# Mutating a minibinder against Rho guanine nucleotide exchange factor 19

The starting design is a 65-residue minibinder that lays two helices against a helical surface of its target, Rho guanine nucleotide exchange factor 19.

Target sequence: MQTAKFELITSEASYIHSLSIAVDHFMNSRELNECLGPQEKQWLFSKLPEVKDVSERFLLELEERLEEDILLFDVCDIVLRHCPAFRRVYLPYVTNQAYQEQTYQRLQDNAKFPGILAKLEEGPVCQRLPLTSFLILPFQRIMRLKMLVEVSPAAPGPRGRSPGAQTPRRARSMSPRPQVPARRELPHSPAVGASSRLQPSRSAGTGPGPSVRSRRSAPR

Starting binder: EDFEFIFELAENVLKRYQELLYEKSSEDDDKDKEKRKIAKRAVKILARLLELFLDFIEEFLRKKQ

On the binder's first helix, Phe7 and Leu14 rest on target Met143 and Phe139, while Tyr17 hydrogen-bonds to target Gln97. The second helix lays Leu50, Phe53, Leu54 and Leu61 along a largely hydrophobic strip, and its Asp55 and Glu58 form salt bridges with target Arg87.

Nothing here was measured: the structures and all effects on binding are computed predictions. Each step mutates the baseline, meaning the best design so far.

## Leu50 to Ala

Binder Leu50 sits among target Tyr90, Leu91, Val94 and Ile142. What happens when it shrinks to alanine?

Predicted binding is far stronger, and this design becomes the baseline. The binder shifts, bringing its Ala50 and Ala10 onto target Phe139 and its Leu14 onto target Ile136, though its Glu11 loses a salt bridge to target Lys146. The leucine may have propped the helices away from a better fit.

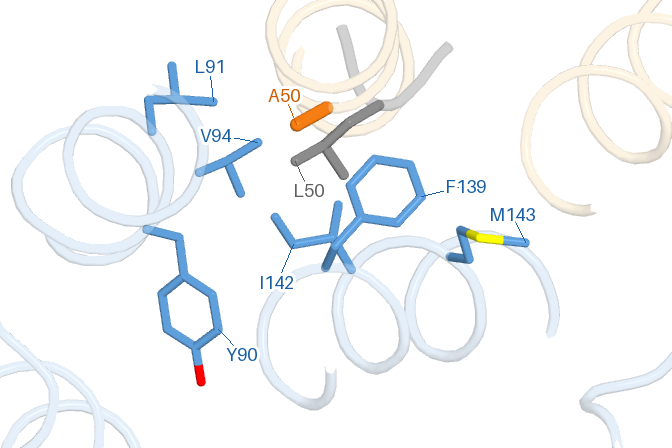
Leu50 to Ala, with the old side chain gray, the new one orange and target residues including Leu91, Val94 and Phe139 blue. Here and below, any dashes link polar atoms that lie close in one sampled model; the discussion ignores those that don't recur across predictions.

## Val43 to Gln and Leu46 to Tyr

Binder Val43 touches target Thr95, Gln97 and Ala98, and binder Leu46 meets target Phe139. How do glutamine and tyrosine fare in their places?

The pair ranks far lower and is dropped. Gln43 hydrogen-bonds to target Tyr99 and Tyr46 to target Glu101, but binder Ala10 leaves target Phe139 and Met143. The added bulk probably displaces packing worth more than the new bonds.

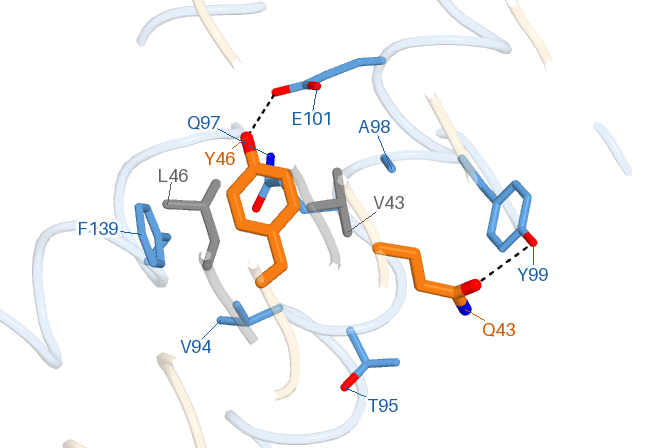
Val43 to Gln and Leu46 to Tyr, near target Thr95, Tyr99, Glu101 and Phe139.

## Leu46 to Met and Leu61 to Ala

Binder Leu46, on target Phe139, becomes methionine. Binder Leu61, against target Cys76, Val79, Leu80 and Val149, becomes alanine. Which way does the ranking move?

The design ranks higher, and both mutations carry forward. Met46 stays on Phe139, Ala61 gives up only Val149, and binder Lys64 gains hydrogen bonds to the target backbone at Val149 and Glu150. A flexible methionine or a less crowded helix end could be responsible.

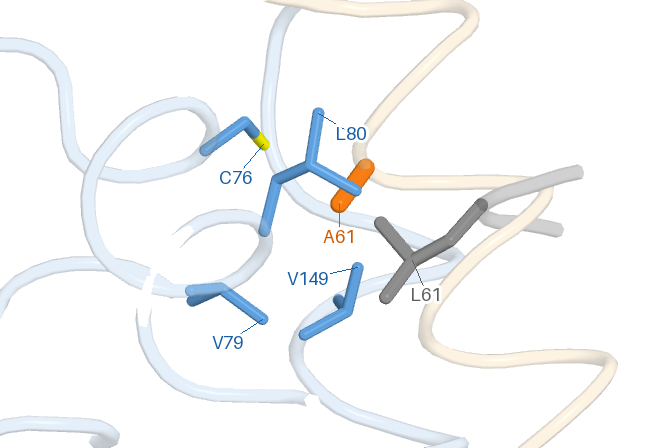
Leu61 to Ala, beside target Cys76, Val79, Leu80 and Val149.

## Tyr22 to Glu and Lys64 to Asn

Binder Tyr22 touches target Pro130 and hydrogen-bonds to target Thr132. Binder Lys64 touches target Cys76 and Ala154 and bonds to the target backbone around Glu150. What follows when they become glutamate and asparagine?

The step is predicted to be beneficial, and both join the baseline. Glu22 keeps the Thr132 bond, while Asn64 retains only Cys76. In the shifted pose, binder Phe60 gains target Cys76 and Val149. That packing may outweigh the lost bonds, though neither mutation can be credited alone.

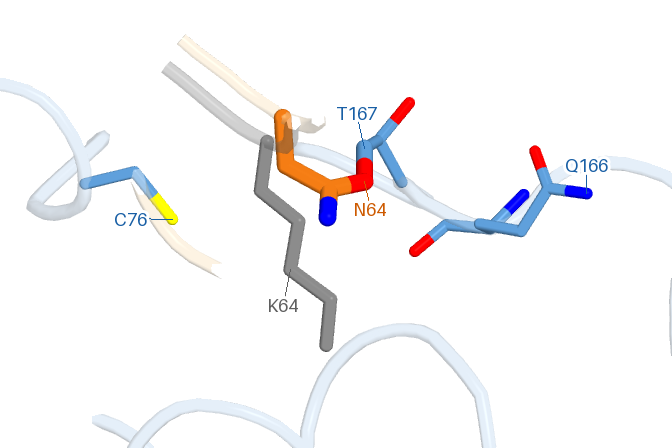
Lys64 to Asn near target Cys76, with the old binder laid onto the new pose.

## Tyr17 to Phe and Phe60 to His

Binder Tyr17 hydrogen-bonds to target Gln100 and the Gln97 backbone, and binder Phe60 covers target Cys76, Val149, Glu150 and Pro153. What do phenylalanine at 17 and histidine at 60 do?

Together they are predicted to be neutral, so the baseline stands. Phe17 loses the bonds but keeps its packing, while His60 covers less and bonds to the Val149 backbone. Rings at both sites may preserve most of what matters.

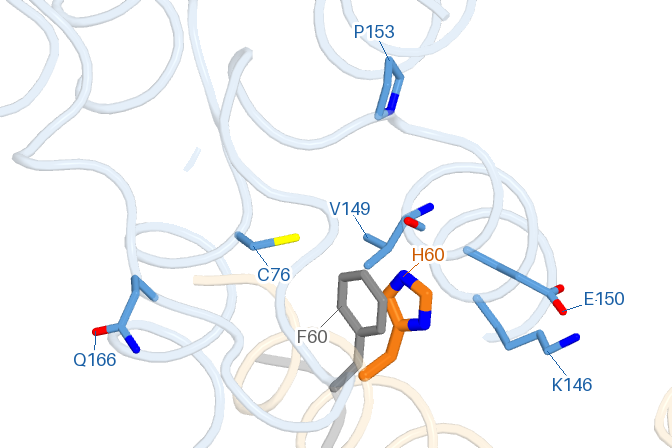
Phe60 to His, near target Cys76, Val149, Glu150 and Pro153.

## Ser25 to Leu

Ser25, in the binder's loop, hydrogen-bonds to target Gln105. How does leucine compare?

It ranks about the same and is not kept. Leu25 leans against Gln105, so packing apparently makes up for the bond.

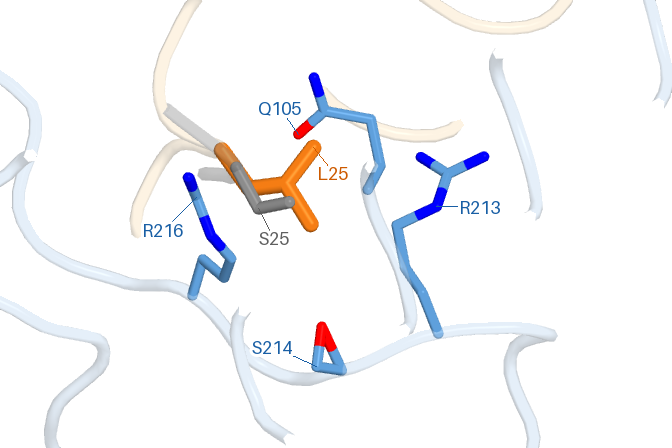
Ser25 to Leu near target Gln105, with the old binder laid onto the new pose.

## Val43 to Lys and Asp55 to Tyr

Binder Val43 nestles against target Thr95, Gln97 and Ala98, and binder Asp55 pairs with target Arg87. What comes of lysine at 43 and tyrosine at 55?

The modelled interaction gets weaker, and the baseline stays. Lys43 holds only Ala98, and Tyr55 merely grazes Arg87. Losing the compact valine, the salt bridge or both could explain the cost.

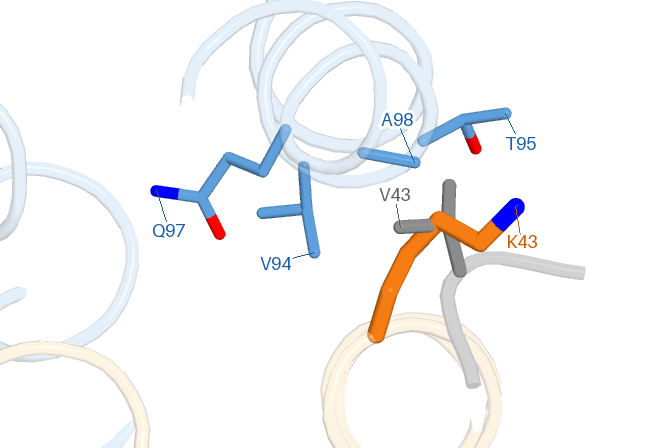
Val43 to Lys, beside target Val94, Thr95, Gln97 and Ala98.

## Phe7 to Tyr and Leu21 to Gly

Binder Phe7 lies on target Met143 and Met147, and binder Leu21 on target Glu101, Tyr104 and Thr132. What if the first becomes tyrosine and the second glycine?

Predicted binding is far weaker, and the pair is discarded. Tyr7 trades Met143 for target Lys146. Gly21 keeps only a backbone hydrogen bond to target Gln105. Glycine removes the leucine's packing and tends to loosen helices, making it a plausible cause.

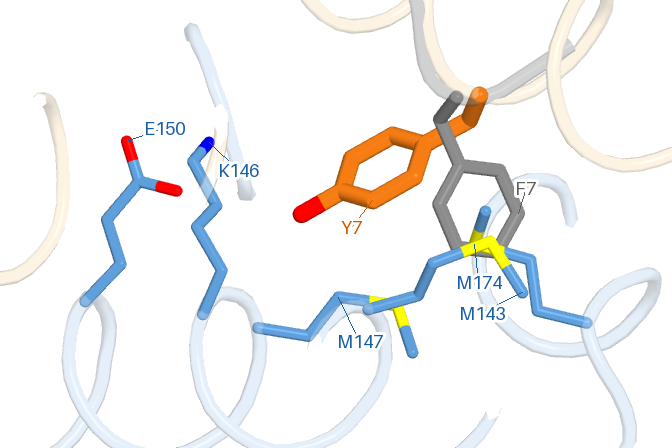
Phe7 to Tyr near target Met143, Lys146 and Met147, with the old binder laid onto the new pose.

## Phe7 to Tyr

What does tyrosine do on its own in place of binder Phe7, against target Met143 and Met147?

The mutation is computed to be neutral and is not adopted. Tyr7 keeps both methionines and hydrogen-bonds to target Lys146 and Glu150. The previous loss therefore probably came from Gly21, alone or in combination with the tyrosine.

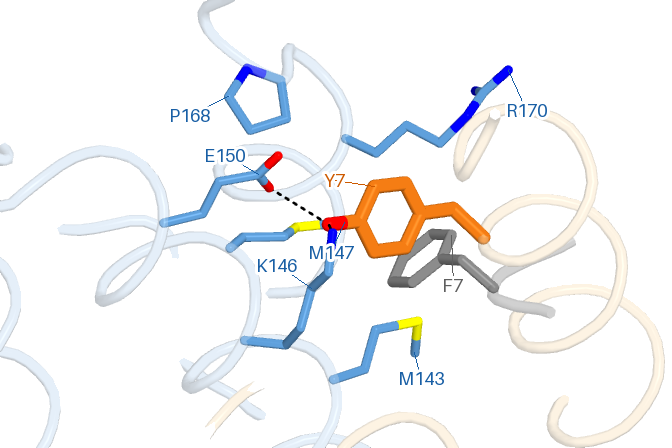
Phe7 to Tyr, with target Met143, Lys146, Met147 and Glu150.

## Ala10 to Gln and Ala61 to Ser

Binder Ala10 faces target Phe139 and Met143, and binder Ala61 faces target Cys76, Val79 and Leu80. How does the design respond to glutamine at 10 and serine at 61?

The step is predicted to be strongly deleterious, leaving the baseline in place. Both residues keep their neighbors, but the pose shifts and binder Phe60 leaves Cys76. The contacts explain little, though burying polar groups against hydrophobic surfaces is a likely cost.

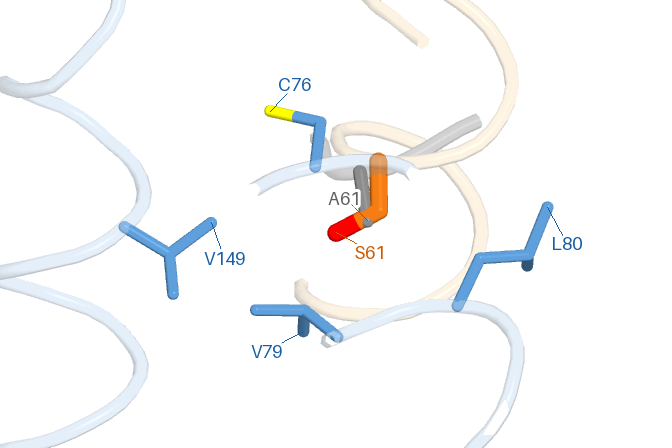
Ala61 to Ser near target Cys76, Val79 and Leu80, with the old binder laid onto the new pose.

## Glu4 to Leu and Glu58 to Phe

Binder Glu4 has no lasting target contact, whereas binder Glu58 touches target Leu80 and Cys83 and pairs with target Arg87. What results from leucine at 4 and phenylalanine at 58?

Predicted binding is essentially unchanged, and neither is kept. Leu4 remains free, and Phe58 holds Leu80 and Cys83 without the salt bridge. That bridge seems dispensable, perhaps because binder Asp55 still pairs with Arg87.

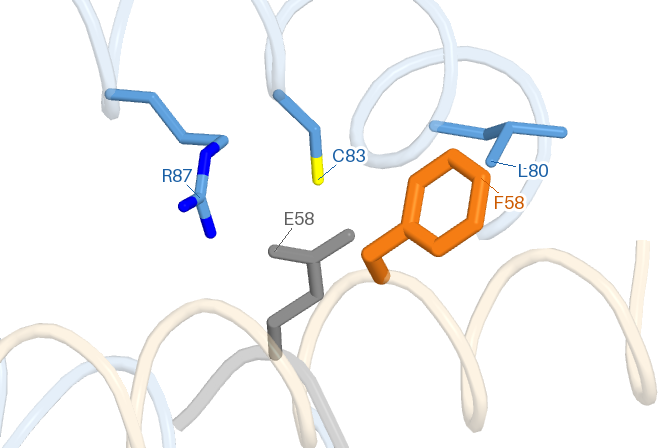
Glu58 to Phe, beside target Leu80, Cys83 and Arg87.

## Phe60 to Ala and Lys63 to Leu

Binder Phe60 spans target Cys76, Val149, Glu150 and Pro153, while binder Lys63 has no regular target partner. Where do alanine at 60 and leucine at 63 leave the design?

It ranks lower and is set aside. Ala60 only brushes Val149, and Leu63 finds no partner either. The missing ring is the likelier cause, since a methyl group cannot span this patch.

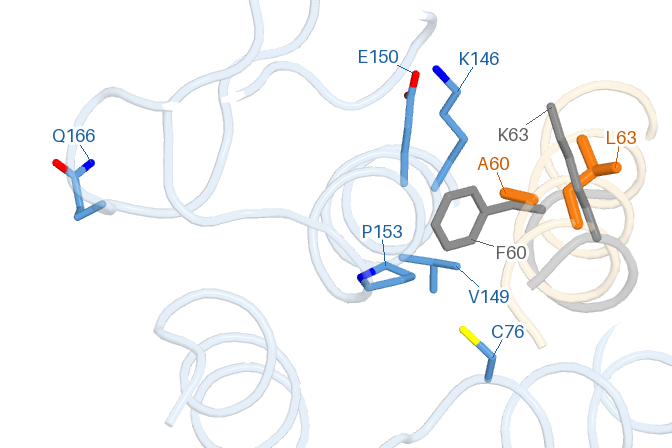
Phe60 to Ala and Lys63 to Leu, with target Cys76, Val149, Glu150 and Pro153.

## Glu4 to Leu and Gln65 to Ser

Binder Glu4, off the interface, becomes leucine, and binder Gln65, touching target Asp77, becomes serine. What is the effect?

The modelled interaction stays about level, and the baseline holds. Leu4 again has no steady contact, while Ser65 touches target Cys76 as well as Asp77. Both positions seem too peripheral to matter much.

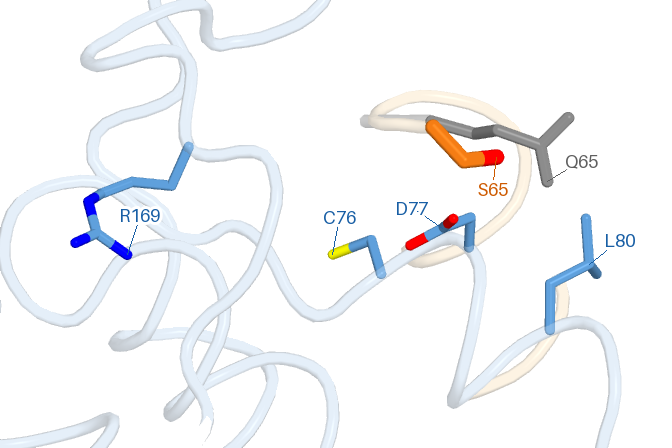
Gln65 to Ser, near target Cys76, Asp77 and Leu80.

## Glu23 to His and Phe53 to Gln

Binder Glu23 bonds through its backbone to target Gln105, and binder Phe53 presses on target Ile142 and Met143. How do histidine at 23 and glutamine at 53 perform?

They are computed to be highly unfavorable and are dropped. His23 keeps the backbone bond. Gln53 bonds to the Met143 backbone but leaves Ile142, and binder Phe7 slips off Met143. A polar amide in this hydrophobic center is the more probable cause.

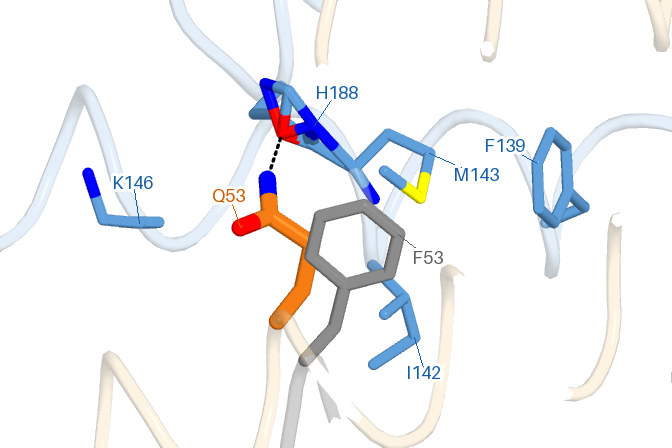
Phe53 to Gln, among target Phe139, Ile142, Met143 and Lys146.

## Glu4 to Ala

Binder Glu4 makes no persistent contact with the target. What does trimming it to alanine do?

The mutation is predicted to be neutral and is not carried forward. Ala4 also stays off the target, which probably explains why, although the pose shifts and contacts rearrange elsewhere.

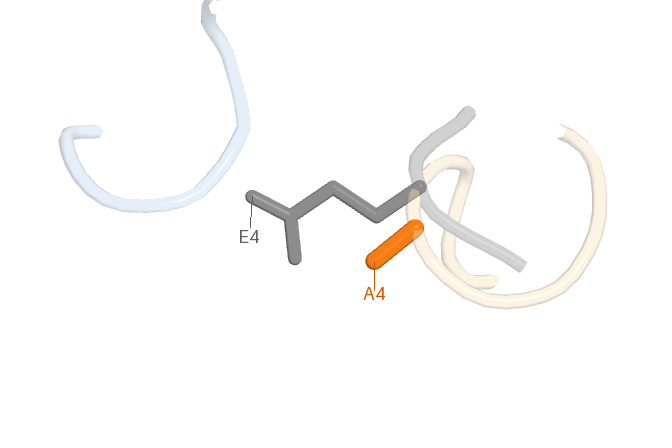
Glu4 to Ala, with the old binder laid onto the new pose and no target residue close enough to draw.

## Ala47 to Thr

Binder Ala47 lies just within reach of target Val94 and Thr95. How does threonine fare there?

The design ranks level with the baseline, which stays. Thr47 skims the same residues and target Leu91, suggesting room for a slightly larger side chain but little to gain from it.

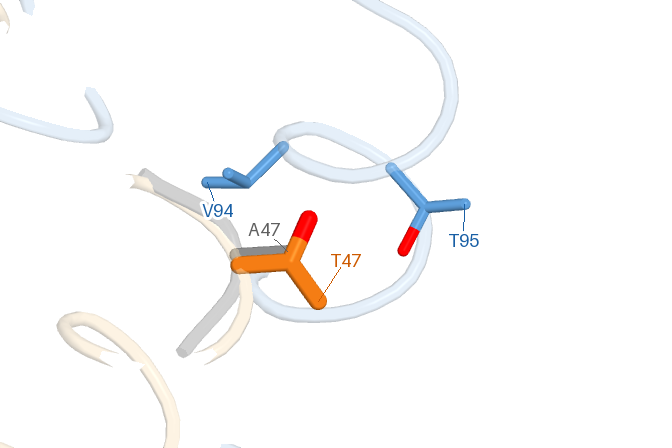
Ala47 to Thr, beside target Val94 and Thr95.

## Ala10 to Glu and Phe53 to Met

Binder Ala10, against target Phe139 and Met143, becomes glutamate. Binder Phe53, against target Ile142 and Met143, becomes methionine. What happens to predicted binding?

Predicted binding is weaker, so neither is retained. Both residues keep their partners, and Met53 adds target Lys146, but binder Tyr17 loses its bond to target Gln100. A charge against a hydrophobic surface, or the loss of a rigid ring, may be responsible.

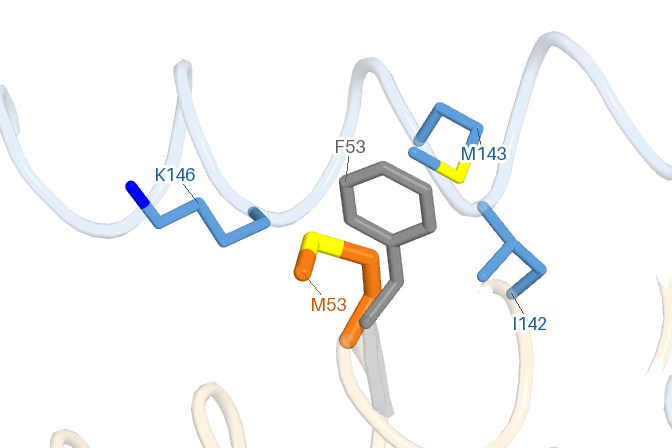
Phe53 to Met near target Ile142, Met143 and Lys146, with the old binder laid onto the new pose.

## Lys24 to Leu

Lys24, in the binder's loop, makes only glancing contact with target Gln105. What does leucine bring?

The modelled interaction gets much weaker, and the mutation is rejected. Leu24 settles on Gln105, but the binder shifts and its Tyr17 loses target Gln97 and the bond to Gln100. Losing Tyr17's hydrogen bonds was tolerated alongside His60, so the wider displacement seems the better explanation.

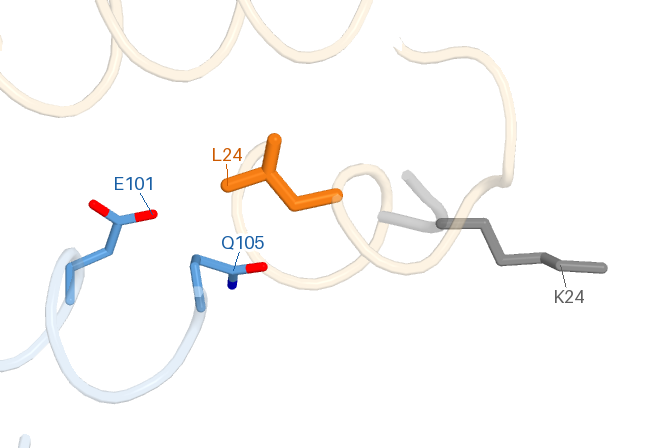
Lys24 to Leu near target Glu101 and Gln105, with the old binder laid onto the new pose.

## The resulting design

The best design combines Tyr22 to Glu, Leu46 to Met, Leu50 to Ala, Leu61 to Ala and Lys64 to Asn. It ranks far higher than the start, and its interface is predicted with confidence.

Final binder: EDFEFIFELAENVLKRYQELLEEKSSEDDDKDKEKRKIAKRAVKIMARLAELFLDFIEEFARKNQ

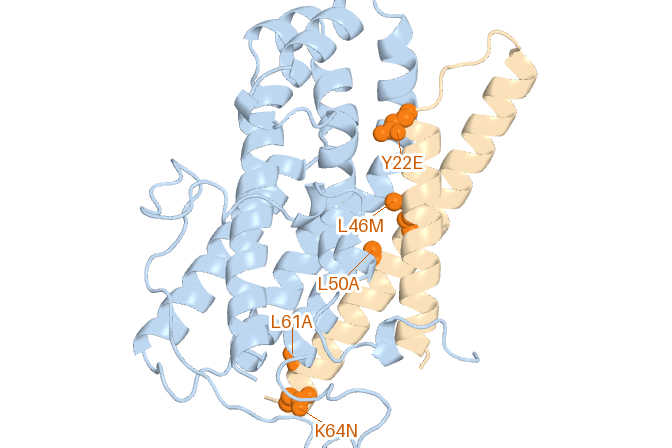
The final complex, with the target pale blue, the binder pale orange and side chains that differ from the start as orange spheres.

## What this target wants

The predictions favor close hydrophobic packing around target Phe139, Ile142 and Met143. On the binder, that means a small residue at 50, the clearest single lesson, and probably alanine at 10, phenylalanine at 53 and methionine or leucine at 46. Position 7 accepts phenylalanine or tyrosine.

Farther out, the favored binders have a ring at 17, leucine at 21, compact valine at 43, aspartate at 55 facing target Arg87, and a ring at 60 beside alanine at 61. These preferences come from paired mutations and are less certain. Binder positions 4, 25, 47, 58 and 65 tolerate the replacements tried.

The predictions disfavor leucine at 24 and designs with glycine at 21, long polar side chains at 10 or 43, glutamine at 53 or alanine at 60. They give little reason to add hydrogen bonds at the expense of close packing.